Design review of a minibinder against bacterial arsenate reductase

The binder covered the exposed strands of bacterial arsenate reductase (glutaredoxin), along with neighboring loops and a hydrophobic patch on its last helix. One strand of the 86-residue minibinder paired with target backbone on both sides, while two helices rested alongside.

Target sequence: MSLLNENKIHYTVIEYLKNPLSFNDVLLLSKKLSLDPREFVRKNEKDFKENNLELMIEDKNKMAQSISKFPKIMERPILVKGDKAIIGRPPENILKLVQK

Starting binder: SDEDEELTLYLGARRFRKSPSRILAEAIYGNPELSESEKRRLYREGERRAREGDPYVLFILRVIEETDDEEDRKGYIRVLVRILNQ

Predicted starting complex, target first:
């Protein structure tokens, strides 16, 4: 019976505002997304504007450090499946993981 | 070799979370784009898949719950409907 239930997938939710990603966690997510950190930040966030993070946007390491320090600036939702990830905005992006 | 069988969803934070069935009911029955018969069918299918642990249904319900922007939330509800019709 267990061999016939191959479609079960375990899922995990990470509430990153409670448990912020480390610098290394952000870099790993960047690799799985195939995006530089500046491509998954919310530039309209209060923390982004008030801390002048636009000045760091061209420095991948400084932007990744900023996401760790100010987790609210990270784009959400993000879905990770194995070695790949996608940003779930716009909503239609979610279908890229569901349909494959 | 089972790494593809694990899904991780990154969300902000929420102190109180609704049950999947409650999120589903609000999303489906609050959707004016659906007929009454579609609402009943989709709710039944969504409830079944959530009960069975379908991670894609569970993920999208959590995303819907977290989303405050109304246009984005409507978009995620459309994604839910498409998932349930597959």
């Amino acid at each position: 019976m267990s061999l016939l239930n191959e479609n079960k997938i375990h899922y995990t939710v990470i509430e990153y505002l409670k448990n912020p990603l480390s610098f290394n966690d952000v870099l790993l997510l960047s690799k799985k997304l195939s995006l530089d950190p500046r491509e998954f930040v919310r530039k309209n966030e209060k923390d982004f504007k008030e801390n002048n993070l636009e000045l760091m946007i061209e420095d991948k390491n400084k932007m990744a450090q900023s996401i760790s320090k100010f987790p609210k600036i990270m784009e959400r939702p993000i879905l990770v499946k194995g070695d790949k990830a996608i940003i779930g905005r716009p909503p239609e992006n979610i279908l890229k993981l569901v349909q494959k | 070799s089972d790494e593809d069988e694990e899904l991780t969803l990154y969300l902000g934070a929420r102190r109180f979370r609704k049950s999947p069935s409650r999120i589903l009911a609000e999303a489906i029955y609050g959707n004016p784009e659906l007929s009454e018969s579609e609402k009943r069918r989709l709710y039944r299918e969504g409830e079944r898949r959530a009960r069975e642990g379908d991670p894609y249904v569970l993920f999208i319900l959590r995303v819907i719950e977290e989303t405050d922007d109304e246009e984005d939330r409507k978009g995620y509800i459309r994604v839910l409907v498409r998932i349930l019709n597959q």

All structures and binding effects described here were computed, not measured. Swaps always refer to binder residues. Each mutant was compared with the parent sequence, the best design so far, and replaced it only if favored.

The first mutant, p.Leu9Asp + p.Phe59Arg, changed a strand leucine touching target Val13 and Leu79 and a helix phenylalanine touching target Tyr11 and Leu79. The calculation was indifferent. Asp9 hydrogen-bonded to target Tyr11 and Arg59 to the backbone of target Val80, perhaps offsetting the cost of putting charges among hydrophobic residues.

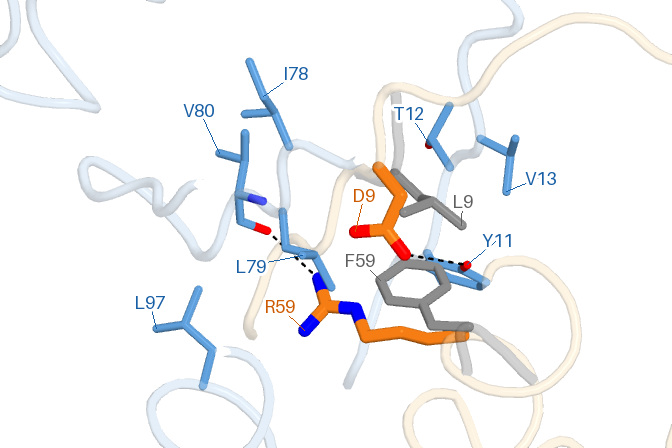
The p.Leu9Asp + p.Phe59Arg swaps near target Tyr11 and Leu79, with old side chains gray, new ones orange and target residues blue. Only one of the repeated predictions is pictured each time, with dashes for its possible hydrogen bonds; the discussion ignores those that don't recur across predictions.

In p.Glu5Asn + p.Ile83Glu, the strand glutamate had paired with the backbone of target His10, and the helix isoleucine had touched target Val98. The pair was expected to hurt. Asn5 kept the pairing, but Glu83 found no lasting contact, suggesting that lost hydrophobic packing contributed.

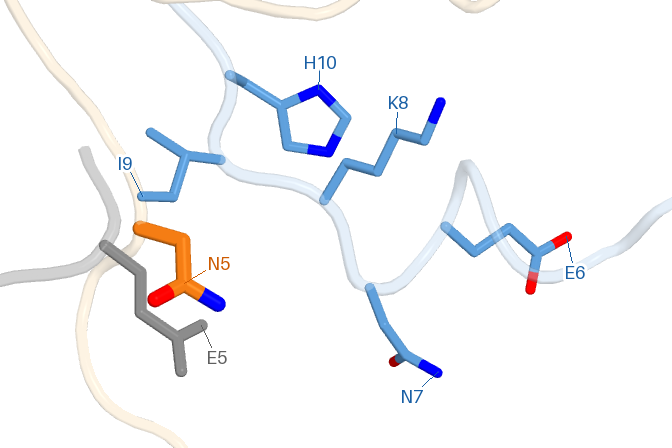
The p.Glu5Asn swap near target Ile9 and His10.

Next came p.Tyr10Thr + p.Tyr56Phe. Binder Tyr10 had reached from the strand to target Ile14, Tyr16, Leu21, Ile78 and Val80, while helical Tyr56 hydrogen-bonded to target Lys81. The calculation strongly disfavored this mutant. Thr10 retained only target Tyr16 and Ile78, and Phe56 lost the hydrogen bond. The vacated ring space was a plausible cause, though neither swap was isolated.

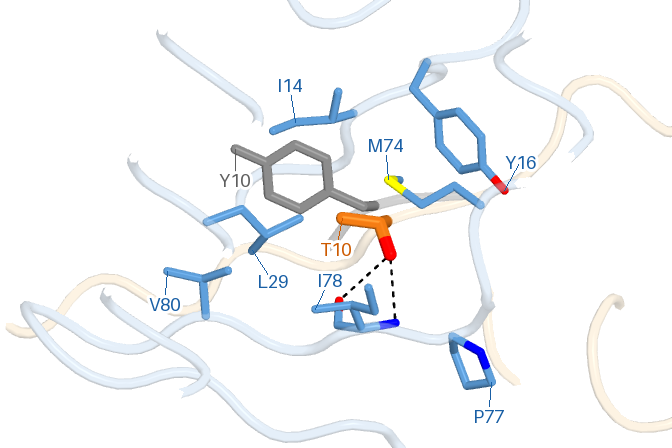
The p.Tyr10Thr swap among target Ile14, Tyr16, Ile78 and Val80.

The p.Thr8Ile + p.Arg82Thr mutant altered a strand residue against target Ile14 and a helix residue against target Leu95. It was favored by the calculation and became the parent sequence. Ile8 added side-chain contact with target Val80, while Thr82 still met target Leu95. A more hydrophobic strand may have suited this surface, but the credit belonged to the pair.

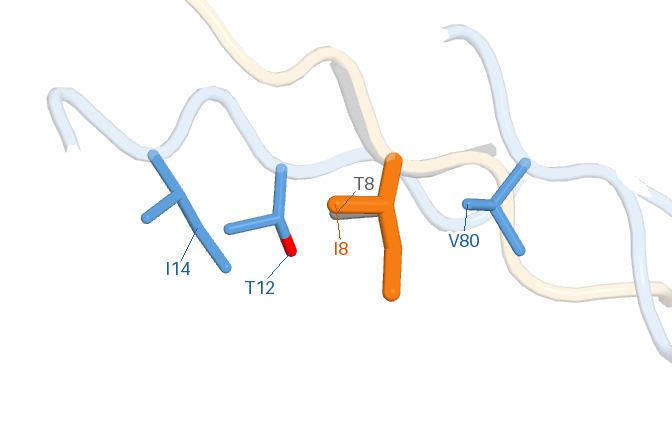
The p.Thr8Ile swap beside target Ile14 and Val80.

With p.Ile8Glu + p.Asp72Glu, that isoleucine was replaced along with a helix aspartate salt-bridged to target Arg89. Predicted binding stayed about level. Glu8 lost target Ile14 but kept its backbone bond to target Val80, and Glu72 preserved the bridge while adding packing, possibly in compensation.

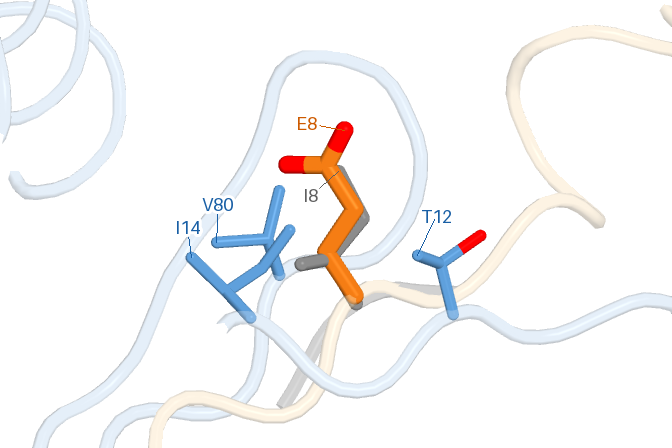
The p.Ile8Glu swap beside target Ile14 and Val80.

Before p.Asp4Tyr + p.Tyr76Phe, the loop aspartate grazed target Lys8, while the helix tyrosine lay against target Pro77, Gly88, Pro91 and Ile94, hydrogen-bonding to the glycine's backbone. The mutant was disfavored by the calculation. Phe76 lost that bond and target Ile94, which probably outweighed Tyr4's new contacts with target Lys8 and His10.

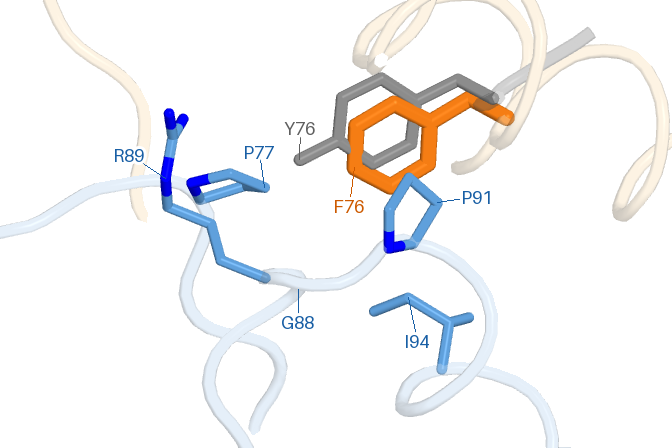
The p.Tyr76Phe swap near target Gly88, Pro91 and Ile94.

The p.Tyr10Thr + p.Tyr56Phe pair returned on the newer parent sequence, where Tyr10 had the same neighbors as before and Tyr56 rested on target Val98. Again it was expected to hurt. Phe56 spread across more hydrophobic surface, but Thr10 lost its backbone bond to target Ile78 and nearly all its packing, pointing to position 10 as the likelier cause.

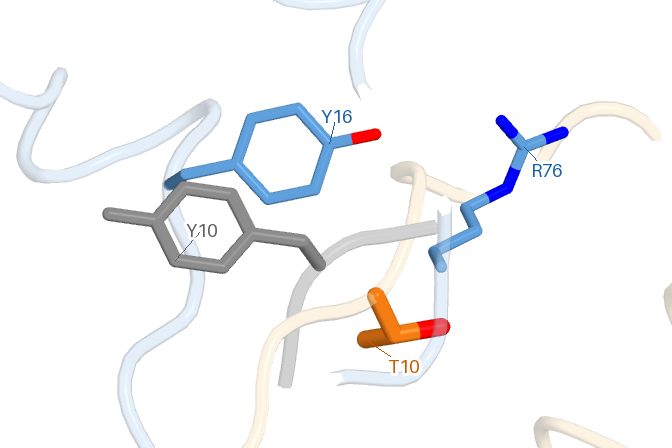
The p.Tyr10Thr swap near target Tyr16 and Arg76, with the old binder overlaid on the new pose.

In p.Phe59Ala + p.Val63Ile, both on one helix, the phenylalanine had covered target Tyr11, Val13 and Leu79, and the valine had met target Pro77. The swaps were expected to help, and both entered the parent sequence. Ala59 kept only target Tyr11, Ile63 stayed on target Pro77, and binder Leu7 reached target Leu79. Redistributing bulk may have improved the helix's fit, though the contacts alone did not explain the gain.

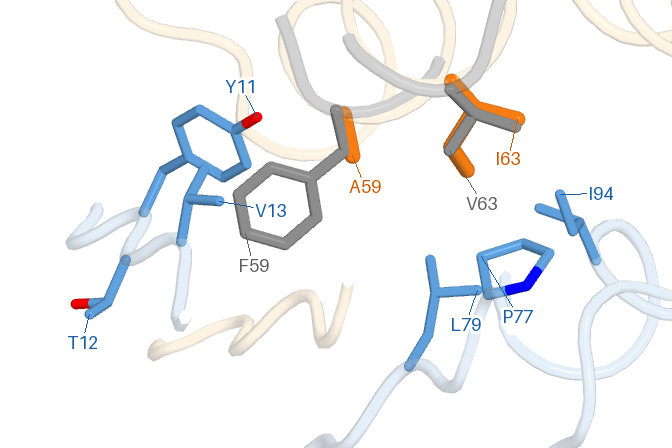
The p.Phe59Ala + p.Val63Ile swaps near target Tyr11, Pro77 and Leu79.

The p.Arg14Glu + p.Tyr56Asp mutant replaced a loop arginine grazing target Glu15 and the tyrosine that now met target Lys81, Leu97 and Val98. The prediction hardly moved. Asp56 gave up target Leu97 but formed a salt bridge with target Lys81, apparently an even trade, while Glu14 remained peripheral.

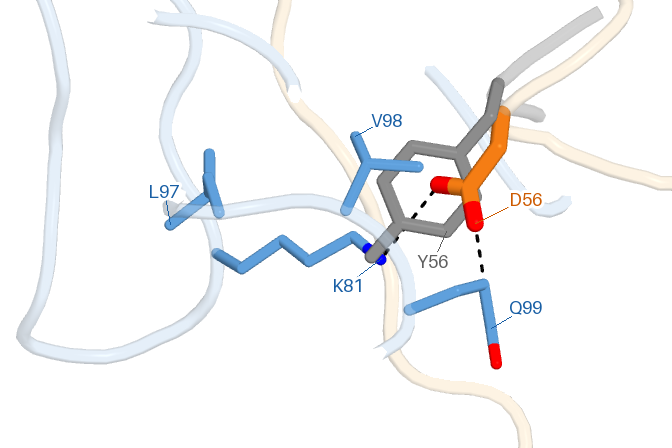
The p.Tyr56Asp swap near target Lys81, Leu97 and Val98.

In p.Ile23Val + p.Tyr56Asp, the same tyrosine swap accompanied one at a helix position without steady target contact. The calculation showed no preference. Val23 stayed off the interface and Asp56 again bridged to target Lys81, supporting the idea that charge pairing could substitute for the ring.

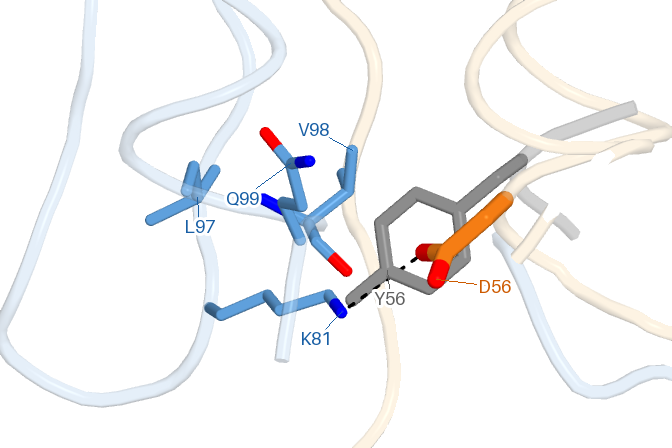
The p.Tyr56Asp swap beside target Lys81 and Val98.

For p.Leu11Ile + p.Ala13Ser, the strand leucine had touched target Pro77, and the loop alanine had brushed target Glu15, Leu17 and Lys18. The computed effect was neutral. Ile11 lost the proline contact but kept its backbone bonds to target Ile14 and Tyr16, which perhaps mattered more. Ser13 only grazed target Leu17.

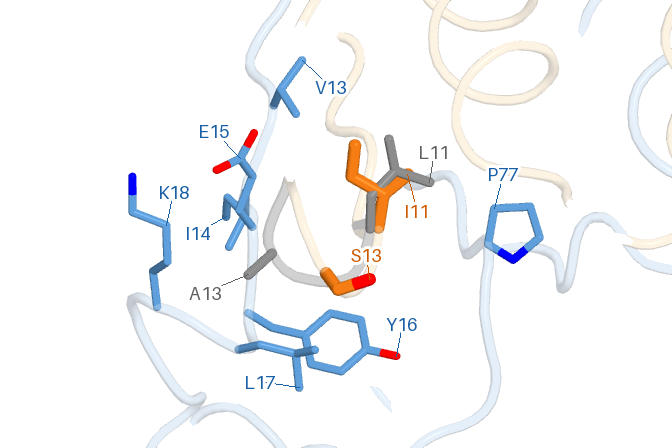
The p.Leu11Ile + p.Ala13Ser swaps near target Ile14, Leu17 and Pro77.

The same two residues changed in p.Leu11Ile + p.Ala13Glu. Predicted binding was again little altered. Ile11 now lay against target Val13 and Glu15, and Glu13 against target Leu17 and Lys18, so extra contact along this edge seemed to offer little.

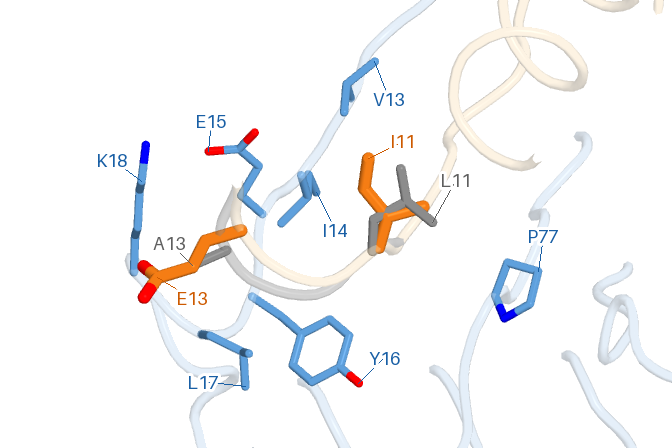
The p.Leu11Ile + p.Ala13Glu swaps near target Val13, Glu15, Leu17 and Lys18.

The p.Arg15Trp + p.Glu66Asp mutant involved a loop arginine with no lasting target partner and a helix glutamate just reaching target Arg76. It was expected neither to help nor to hurt. Trp15 brushed target Lys18 and Asp66 made no steady contact, so both were probably too peripheral to matter.

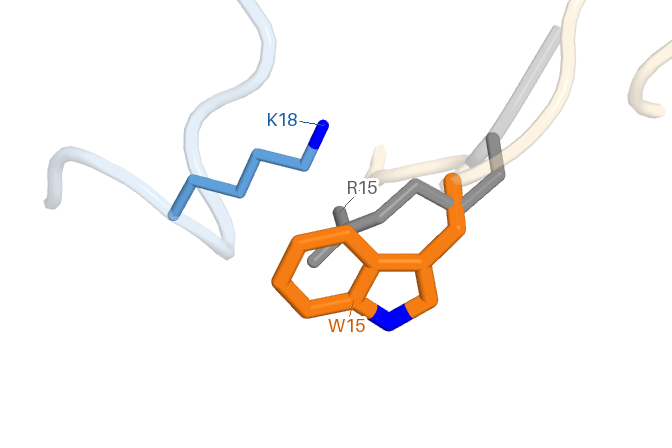
The p.Arg15Trp swap near target Lys18.

With p.Arg62Ser + p.Tyr76Arg, a helix arginine salt-bridged to target Glu15 changed alongside the tyrosine bonded to target Gly88. The calculation disfavored the result. Ser62 hydrogen-bonded to target Tyr11, while Arg76 kept only target Pro91 from the tyrosine's contacts and approached target Arg89. Lost packing and charge repulsion were likely penalties.

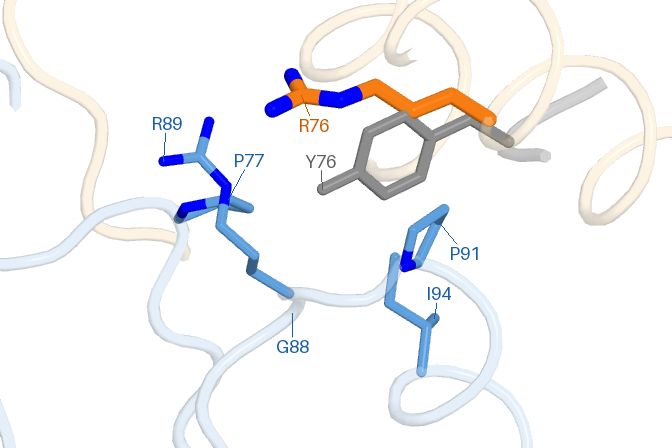
The p.Tyr76Arg swap near target Gly88, Arg89 and Pro91.

In p.Gly12Leu + p.Tyr56Asp, the loop glycine had skimmed target Glu15, Tyr16, Leu17 and Arg76, and the tyrosine had bonded to target Lys81. The modelled outcome was essentially unchanged. Leu12 settled against target Tyr16, Leu17 and Arg76, and Asp56 formed its salt bridge, again suggesting that added loop packing counted for little.

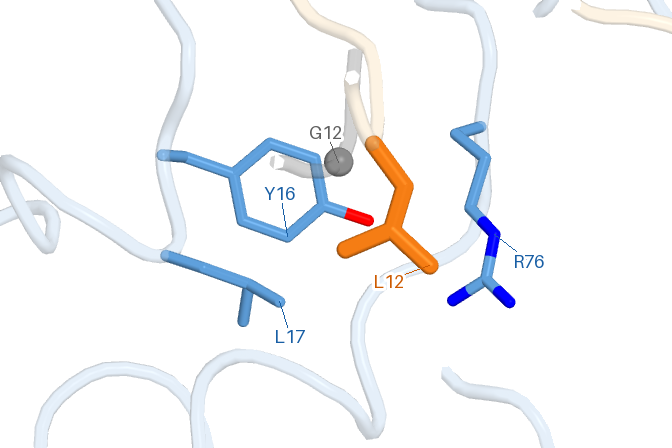
The p.Gly12Leu swap near target Tyr16, Leu17 and Arg76.

The p.Leu9Val + p.Glu33Asp mutant shortened a strand residue touching target Tyr11, Val13 and Leu79 and a loop residue off the interface. The calculation placed it level with the parent sequence. Val9 packed only against target Leu79, but its retained backbone bonds to target Thr12 and Ile14 may have sufficed.

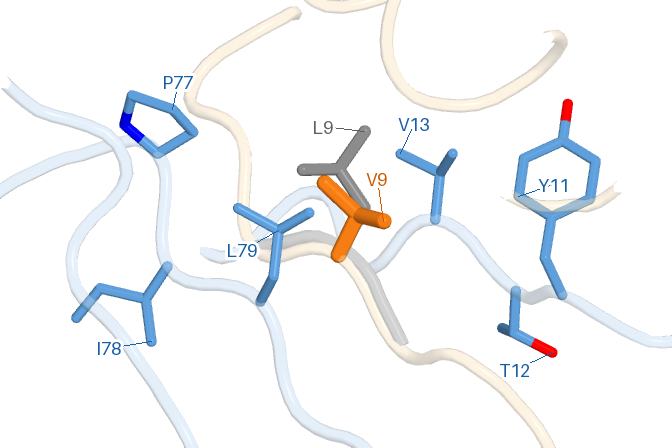
The p.Leu9Val swap among target Tyr11, Val13 and Leu79.

Next, p.Arg14Tyr + p.Tyr56Val replaced the arginine near target Glu15 and the tyrosine against target Lys81, Leu97 and Val98. No clear change was predicted. Val56 kept only target Val98, while Tyr14 engaged target Val13 and Glu15, possibly balancing the loss.

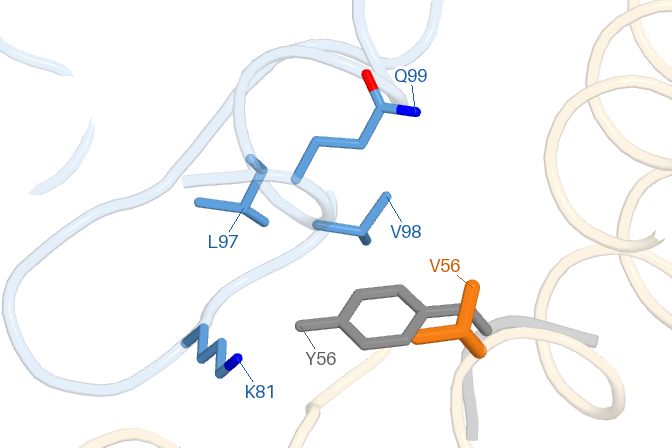
The p.Tyr56Val swap near target Lys81, Leu97 and Val98.

In p.Leu7Ala + p.Leu11Gly, the two strand leucines had touched target Leu79 and Pro77, respectively. These swaps were expected to hurt. Both contacts disappeared, as did position 11's backbone bond to target Tyr16. Glycine's flexibility may also have loosened the strand.

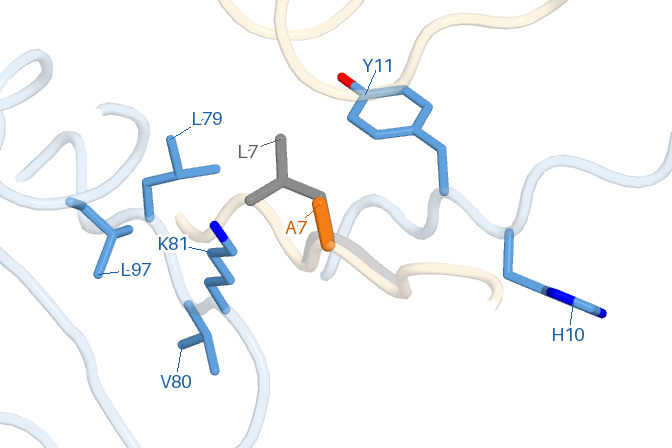
The p.Leu7Ala swap near target His10, Tyr11 and Leu79.

The p.Arg15Leu + p.Arg62Gln mutant changed the unengaged loop arginine and the arginine bridged to target Glu15. The calculation registered little difference. Leu15 stayed unengaged, while Gln62 packed against target Tyr11 and hydrogen-bonded to it, perhaps making up for the salt bridge.

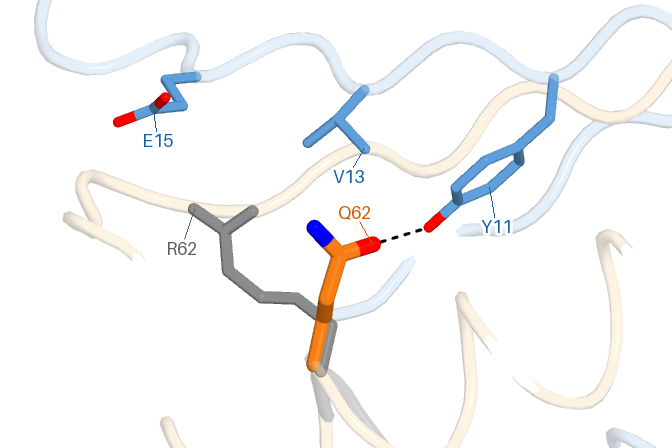
The p.Arg62Gln swap near target Tyr11 and Glu15.

The best design carried p.Thr8Ile + p.Phe59Ala + p.Val63Ile + p.Arg82Thr. The calculation strongly favored it over the starting binder, and its interface was predicted with confidence.

Final binder: SDEDEELILYLGARRFRKSPSRILAEAIYGNPELSESEKRRLYREGERRAREGDPYVLAILRIIEETDDEEDRKGYIRVLVTILNQ

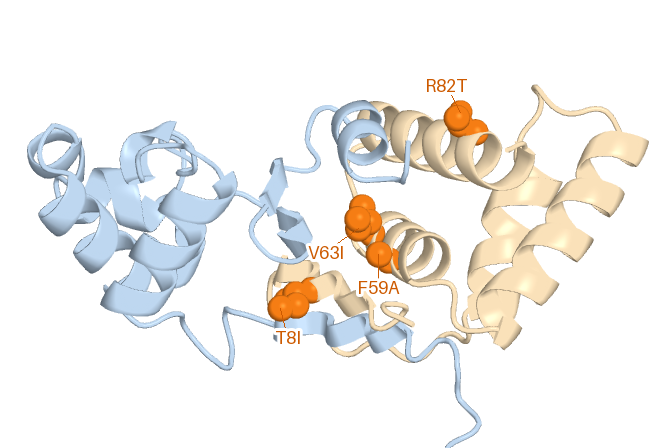
The final complex, with the target pale blue, the binder pale orange and side chains that differ from the start as orange spheres.

Overall, the predictions favored a binder strand at positions 7 to 11 paired with target backbone on both sides, with a large aromatic at 10 and substantial hydrophobic side chains at 7 and 11. On the helices, they favored Tyr76, whose ring and hydroxyl both appeared useful, and hydrophobic Ile83 against target Val98. Binder Ile8 with Thr82, and small Ala59 with bulkier Ile63, were favored as pairs. Binder positions 9, 12 to 15 and 56 accepted varied chemistry without predicted gain. Because swaps always came in pairs, individual liabilities remained inferences, but the calculations argued against shrinking Tyr10, stripping the side chains at 7 and 11 together, placing a charge at 83, or replacing Tyr76 with phenylalanine or with a positive residue beside target Arg89.